# A nanobody against an ImmA/IrrE family metallo-endopeptidase

Target, from an Aerophobetes bacterium: MNLKDLDAILKKVTSRFRIVYIDFNCPEFAPYRKRKIGGIVRFDERAIYFHRGLSEKEEKLTWLHEILSIYYYEEGILRHDDEIEKEARKLYDQLEVRSILKKYIDNLT

Starting nanobody: QVQLVESGGGVVQPGRSLRLSCAASGSTSSIYIMGWYRQAPGKQRELVASINVELGNANYADSVKGRFTISRDNSKNTMYLQMNSLKPEDTAVYYCYAVRFADGYVLGFGIDIYWGQGTQVTVSS

Predicted structure:
């Protein structure tokens, strides 16, 4: 995935999914919290849930992870979680990627 | 559990066609990817084609683009691979696979991957 593709995918995903920040320490999300999962996608709700307690870096990495996961899901491409995490970390290392993410995160309100 | 039953393999001459089928049964409601891998003797298993079961988006290995077509029936529990213009290098065991969400419709908590037993395709004069 390149920078041009990332912005297009972010636009597509944020227009089609509700973005919800919630405390994963609550009972419904506790299994995810125990496994250090900071984000999940619920396709039956068309929602992406983020743990409210994520640091700024964790938040951006989690956004990348969920956006990539949705992209591969919709394209019918199997990607294992560790492969997506590795791709997310490579993207995060680019300043332009972090700037694009900040734009979308800041515009949620 | 998901069970996958493949059919349609065989021996054919170069340039001919085969159609593989994969029927999924069991806990199929959360399957979101189905597809085919193949493995020739002494080689690694490689992706041939995959499809998002609900949306119908398909992906192909470069070596089969334009010759192979993946599709599914109306129930979305049976997947097909139409293989046209077969070449000797297509000779392999073809494995159906399916991917489902480990936890309902939740992505990010885990996936389950199921494999068929494989069906032999041999392209030879």
């Amino acid at each position: 995935m390149n920078l041009k593709d990332l912005d297009a995918i972010l636009k597509k995903v944020t227009s089609r999914f509700r973005i919800v920040y919630i405390d994963f320490n609550c009972p419904e999300f506790a299994p995810y919290r125990k496994r250090k999962i900071g984000g999940i996608v619920r396709f039956d709700e068309r929602a992406i849930y983020f743990h409210r307690g994520l640091s700024e870096k964790e938040e951006k990495l989690t956004w990348l992870h969920e956006i990539l996961s949705i992209y591969y899901y919709e394209e019918g491409i199997l990607r294992h979680d560790d492969e997506i995490e590795k791709e997310a970390r490579k993207l995060y290392d680019q300043l332009e990627v972090r700037s694009i993410l900040k734009k979308y995160i800041d515009n949620l309100t | 559990q998901v069970q996958l039953v493949e059919s349609g393999g065989g021996v054919v001459q170069p340039g001919r066609s085969l159609r593989l089928s994969c029927a999924a049964s069991g806990s199929t409601s959360s399957i979101y990817i189905m597809g085919w891998y193949r493995q020739a003797p002494g080689k690694q298993r490689e992706l041939v084609a995959s499809i998002n079961v609900e949306l119908g988006n398909a992906n192909y290995a470069d070596s089969v683009k334009g010759r192979f077509t993946i599709s599914r029936d109306n129930s979305k529990n049976t997947m097909y691979l139409q293989m046209n213009s077969l070449k000797p290098e297509d000779t392999a065991v073809y494995y159906c696979y399916a991917v489902r969400f480990a936890d309902g419709y939740v992505l990010g908590f885990g996936i389950d991957i199921y494999w068929g037993q494989g069906t032999q395709v041999t392209v030879s004069s």

The site comprised a target strand around Val41, neighbouring helices, and a loop running from target Gly76 to His80. The nanobody's CDR3 lay along the strand, while CDR1 and CDR2 met the loop and the helix end before it.

All structures, and all verdicts on binding, were computed rather than measured. Numbering is sequential along each chain, not by an antibody scheme, and residues not labelled as the target's belong to the nanobody. Each mutant was compared with its parent, the best design up to that point.

## The CDR2 edge and the CDR3 strand

Asn52Ser + Tyr105Gly altered both loops. Asn52 had hydrogen-bonded to the backbone of target Tyr73, while Tyr105 paired backbones with target Phe43 and rested on target Asp44. In predicted binding, this was a large step backward. No reliable pose emerged, leaving the cause unresolved.

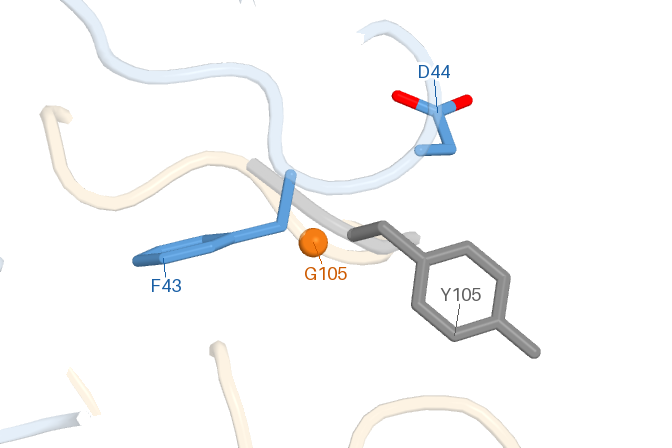
Tyr105Gly beside target Phe43 and Asp44, with the old side chain gray, the new one orange and target residues blue. Each close-up shows one of several predicted models, with close polar atoms joined by dashes; some don't hold up in repeat predictions, and the text doesn't count them.

Ser50Ala + Val106Pro replaced a hydrogen-bond partner of the target Gly76 backbone and a contact with target Ile40. The pair was predicted to weaken binding greatly, and its placement was uncertain. Alanine lacks the hydroxyl and proline restricts the backbone, so either could have been responsible.

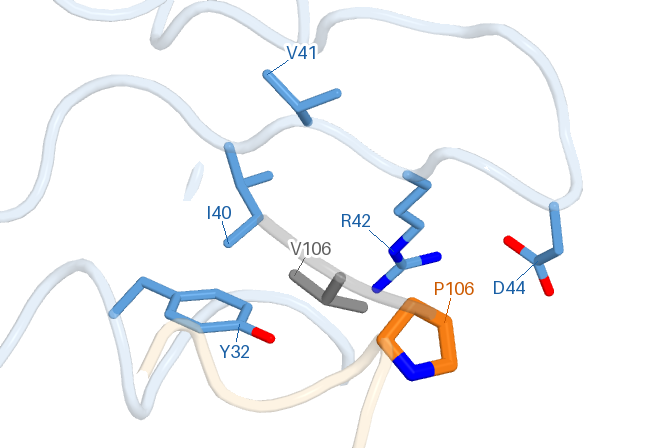
Val106Pro near target Ile40, Val41 and Arg42.

In Asn57Tyr + Leu107Met, the asparagine had bonded to the backbone of target Glu74 and touched target Glu75. The leucine had paired backbones with target Val41 and nestled among target Val41, Phe43, Ser69 and Ile70. The mutant performed far worse in the model, with no dependable pose. Both sites may have been sensitive to side-chain shape.

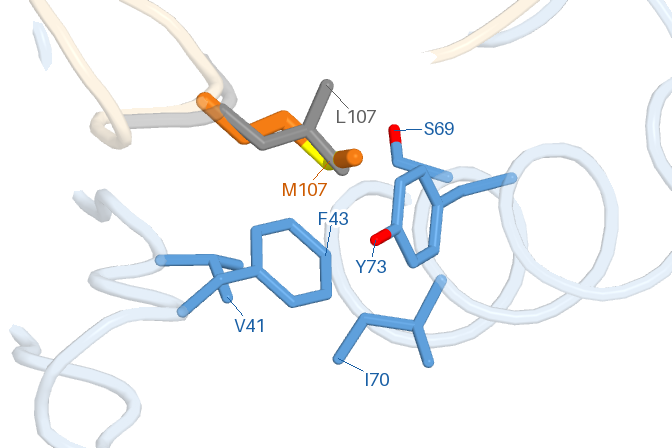
Leu107Met among target Val41, Phe43, Ser69, Ile70 and Tyr73.

Leu55Ser + Phe109Pro removed side chains lying against target Glu74 and against target Tyr32 and Arg35, respectively. Predicted affinity declined steeply, and the complex could not be modelled with confidence. Lost packing or a proline-distorted CDR3 was a plausible cause.

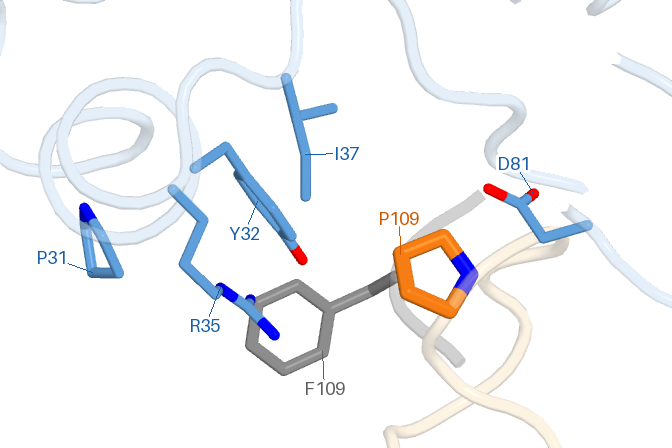
Phe109Pro near target Tyr32, Arg35 and Ile37.

Tyr97Leu + Val106Arg changed a residue grazing target Leu78 and the valine on target Ile40. Predicted affinity stayed about the same, and the parent was kept. Leu97 remained marginal, and Arg106 lay against target Arg42, where packing may have offset charge repulsion. Hydrogen bonds from Asp103 to target Tyr32 and from Tyr105 to target Phe43 disappeared.

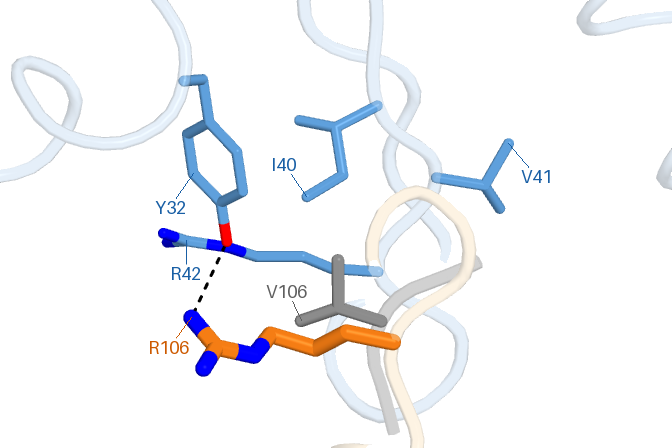
Val106Arg beside target Ile40 and Arg42.

## CDR3 at target Leu78 and Phe43

Phe109Val + Ile111Tyr replaced the ring on target Tyr32 and Arg35, and an isoleucine just within reach of target Leu78. The mutant outperformed the parent in the predictions and took its place. Val109 touched target Tyr32 and Ile37 and made a backbone hydrogen bond with target Arg35. Tyr111 covered target Leu78 and His80 and hydrogen-bonded to the histidine, while Glu54 and Leu107 both engaged target Tyr73. The longer, polar-tipped ring probably helped, although neither replacement was tested alone.

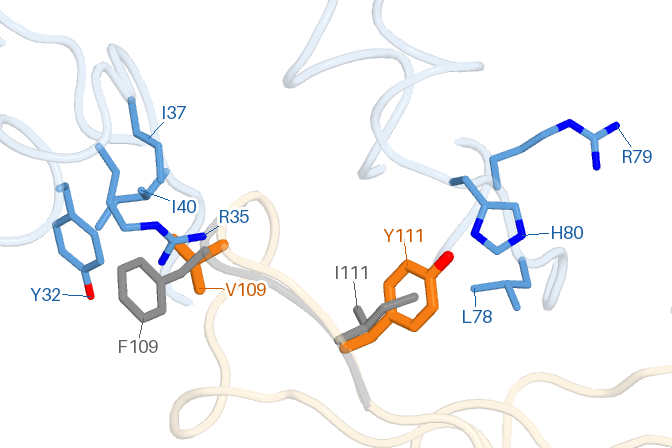
Phe109Val + Ile111Tyr with target Tyr32, Arg35, Ile37, Leu78 and His80.

Leu107Phe + Ile113Pro enlarged the leucine seated among target Val41, Phe43, Ser69, Ile70 and Tyr73, and changed an isoleucine that now only brushed target Leu78. For modelled binding, it was a major setback. No credible pose was found; crowding at 107 or a stiffened backbone at 113 might explain this.

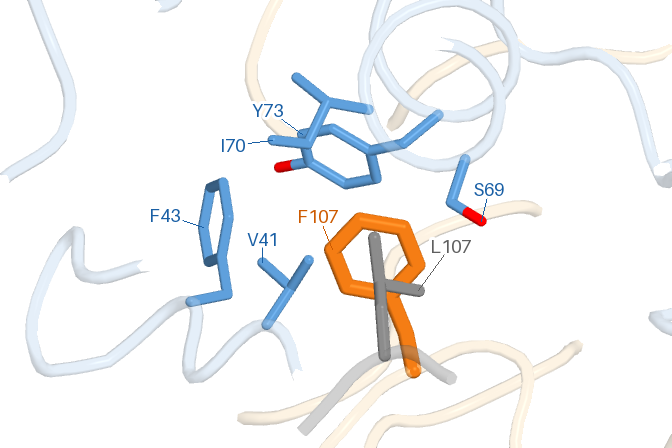
Leu107Phe among target Val41, Phe43, Ser69, Ile70 and Tyr73.

Tyr105Arg + Leu107Phe combined the same enlargement with replacement of the residue paired with the target Phe43 backbone. It was predicted to weaken binding severely. Both backbone bonds to the strand survived, and Arg105 leaned on target Phe43, but Phe107 missed target Ile70 and Val109 left target Ile37. As the shared replacement in these poor mutants, phenylalanine seemed ill suited to the leucine's niche.

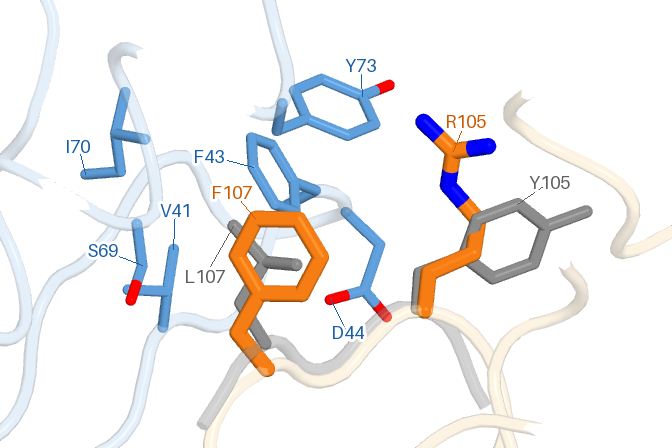
Tyr105Arg + Leu107Phe with target Val41, Phe43, Asp44 and Ile70.

## Around target Tyr73 and the His80 loop

In Tyr32Phe + Arg100Gly, the nanobody's Tyr32 had rested on target Tyr73, whereas Arg100 had no persistent partner. The mutant was computed to perform worse than the parent. Phe32 kept the ring contact and Gly100 made none; Tyr105 regained target Asp44 as Val109 lost target Ile37. These shifts offered no clear explanation.

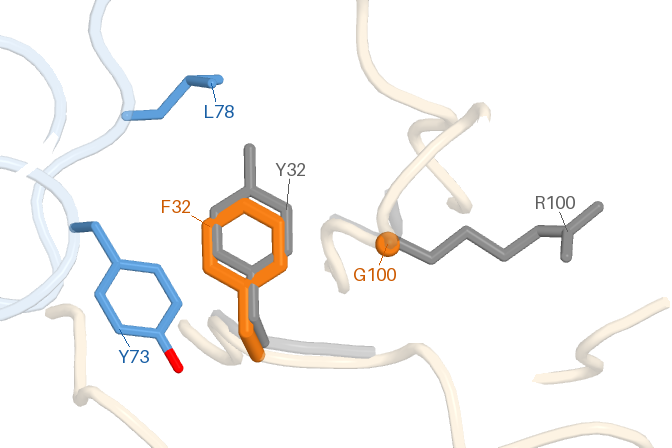
Tyr32Phe + Arg100Gly near target Tyr73 and Leu78.

Leu55Tyr + Tyr111Met changed the contact with target Glu74 and the ring on target Leu78 and His80. Expected affinity fell. Tyr55 still met target Glu74, but Met111 reached only target Leu78, which gained Tyr97 as a neighbour and lost Ile33. Giving up the histidine contact was a likely cost.

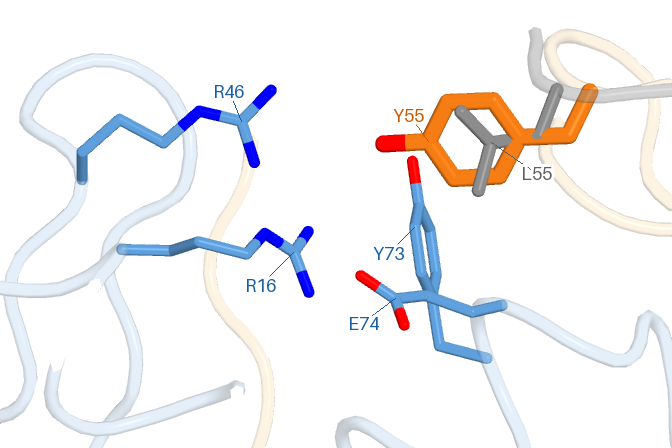
Leu55Tyr near target Arg46, Tyr73 and Glu74.

Glu54Ser + Tyr111Leu removed the hydrogen-bond partners of target Tyr73 and His80. The pair weakened predicted affinity. Ser54 found no lasting contact, and Leu111 merely skimmed target Leu78 and Arg79. Tyr97 met target Leu78, while Leu107 lost target Ile70. Both new side chains were probably too short for the old interactions.

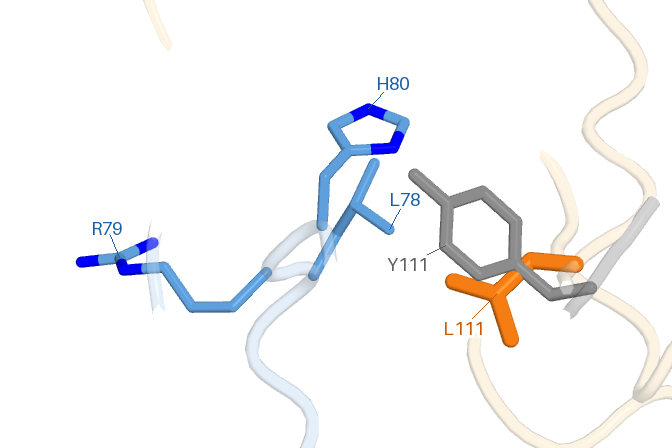
Tyr111Leu beside target Leu78, Arg79 and His80.

Tyr32Phe + Tyr105Gly revisited the residues on target Tyr73 and the target Phe43 backbone. The mutant underperformed the parent in the calculations. Both contacts persisted, so they did not explain the decline. Glycine's added flexibility or the missing hydroxyl at 32 may have mattered.

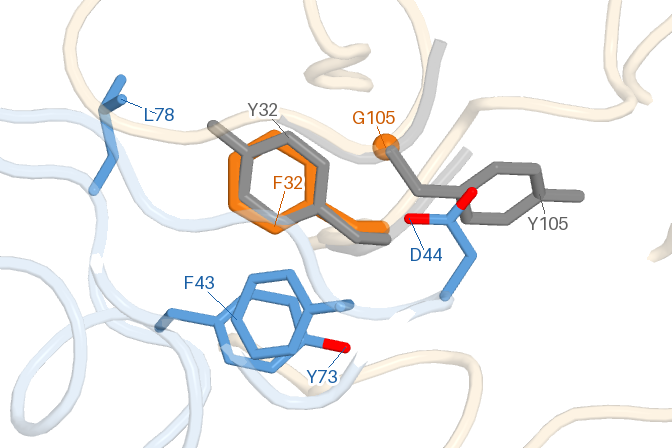
Tyr32Phe + Tyr105Gly with target Phe43, Asp44 and Tyr73.

## Target Glu66, Ile40 and the Gly76 turn

Ile51Met + Gly108Arg changed residues with only glancing contacts, the first with target Gly76 and the second with target Ile37 and Asp81. In predicted binding it was an improvement, and it became the parent. Met51 remained peripheral. Arg108 ran along target Ile37, Ile40 and His65, hydrogen-bonded to target His65 and the target Gly39 backbone, and formed salt bridges with target Glu66 and Asp81. A long cation suited this acidic pocket and probably drove the gain.

Elsewhere, Glu54 formed a salt bridge with target Arg46, and Tyr105 settled on target Phe43 and Asp44. Asp103 lost its bond to target Tyr32, and Leu107 lost both its backbone bond to target Val41 and its contact with target Ser69.

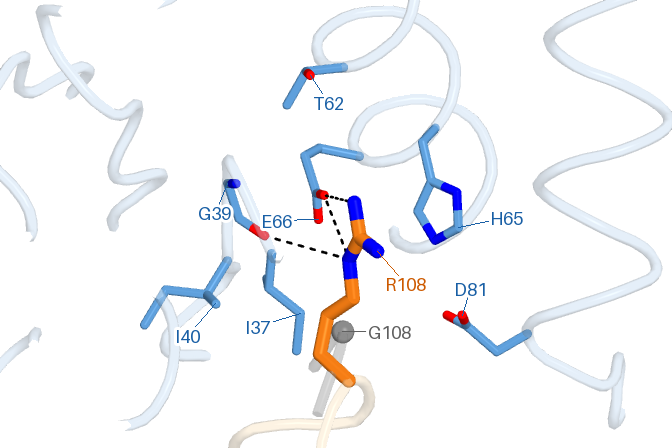
Gly108Arg among target Ile37, Gly39, Ile40, His65, Glu66 and Asp81.

Ile33Thr + Val106Asp put polar groups where isoleucine had covered target Gly76, Ile77 and Leu78, and valine had met target Ile40 and Arg42. The pair was predicted to weaken binding sharply. Thr33 retained only target Gly76, and Asp106 instead bonded to target Tyr32. Leu107 lost target Tyr73, and Val109 lost target Tyr32. The new hydrogen bond apparently could not repay the lost nonpolar packing.

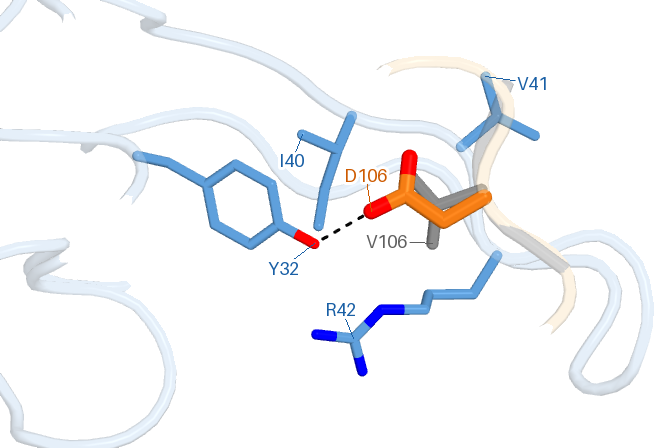
Val106Asp near target Tyr32, Ile40 and Arg42.

Met51Ile + Asn52Ser restored the isoleucine near target Gly76 and shortened the asparagine that bonded to the target Tyr73 backbone and touched target Glu74. The mutant performed better in the model and was carried forward. Ile51 stayed peripheral, Ser52 bonded to the target Glu74 backbone, and Glu54 packed against target Tyr73. Val106 left target Arg42, and Ile113 left target Leu78. The smaller serine may have let CDR2 settle, but it had fared badly alongside Tyr105Gly, so any benefit seemed to depend on context.

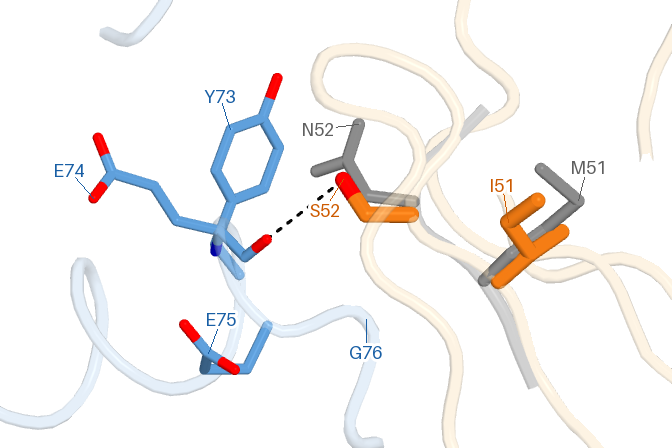
Met51Ile + Asn52Ser beside target Tyr73, Glu74 and Gly76.

Ile33Gln + Phe101Met replaced the isoleucine on target Gly76, Ile77 and Leu78, and the ring against target Phe43 and Tyr73. Computed affinity dropped heavily, and no convincing pose remained. Disturbing both hydrophobic patches was the likely reason.

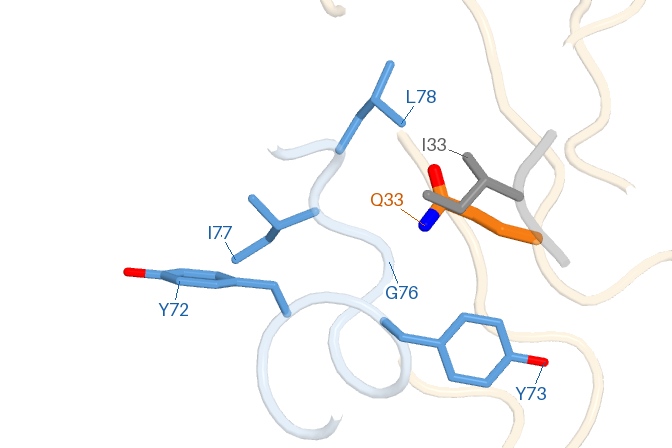
Ile33Gln near target Gly76, Ile77 and Leu78.

Ile33Asn + Tyr105Leu changed that isoleucine again, along with the tyrosine at target Phe43 and Asp44. It greatly weakened predicted affinity and left the binding mode uncertain. Every polar replacement at 33 had fared poorly, suggesting a need for a nonpolar side chain, though each had a companion replacement.

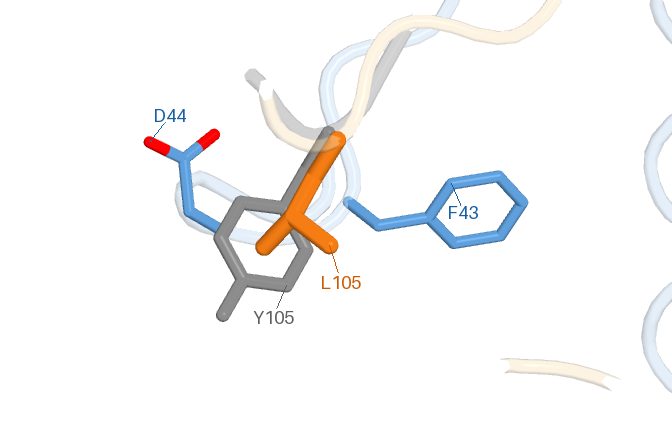
Tyr105Leu beside target Phe43 and Asp44.

Ser50Asp + Arg108Ser replaced the hydroxyl bonded to the target Gly76 backbone and the arginine bridging target Glu66 and Asp81. The mutant fell far short of the parent in the predictions and had no trustworthy pose. Serine could not supply those salt bridges, and aspartate may have sat badly against a backbone carbonyl.

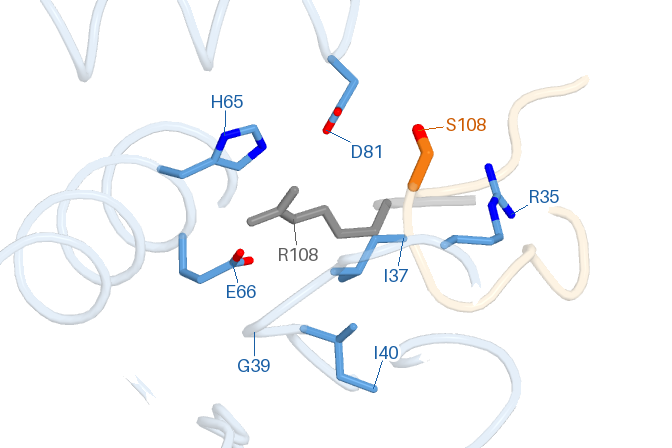
Arg108Ser, laid onto the parent's pose, with target His65, Glu66 and Asp81.

## The assembled interface

The best design carried Asn52Ser + Gly108Arg + Phe109Val + Ile111Tyr. It was predicted to bind far better than the starting nanobody, through a confidently modelled interface.

Final nanobody: QVQLVESGGGVVQPGRSLRLSCAASGSTSSIYIMGWYRQAPGKQRELVASISVELGNANYADSVKGRFTISRDNSKNTMYLQMNSLKPEDTAVYYCYAVRFADGYVLRVGYDIYWGQGTQVTVSS

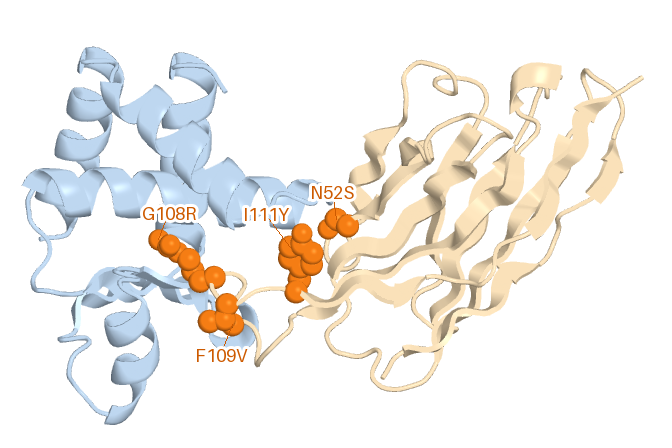
The final complex, with the target pale blue, the nanobody pale orange and side chains differing from the start as orange spheres.

The predictions favored arginine at 108 for the pocket formed by target His65, Glu66 and Asp81, and tyrosine at 111 across target Leu78 and His80, accompanied by valine at 109. Nonpolar packing came from Ile33 on the target loop, and from Phe101 and Leu107 on target Phe43 and Tyr73. Tyr105 held the target strand. In CDR2, the small polar Ser50, Ser52, Asn57 and Asn59 bonded to the target backbone, while Glu54 paired with target Arg46.

The predictions disfavored mutants with polar residues at 33, phenylalanine or methionine at 107, aliphatic residues at 111, prolines in CDR3, or replacements of Tyr32, Ser50 or Tyr105. Because replacements always came in pairs, these preferences remained inferences rather than isolated effects.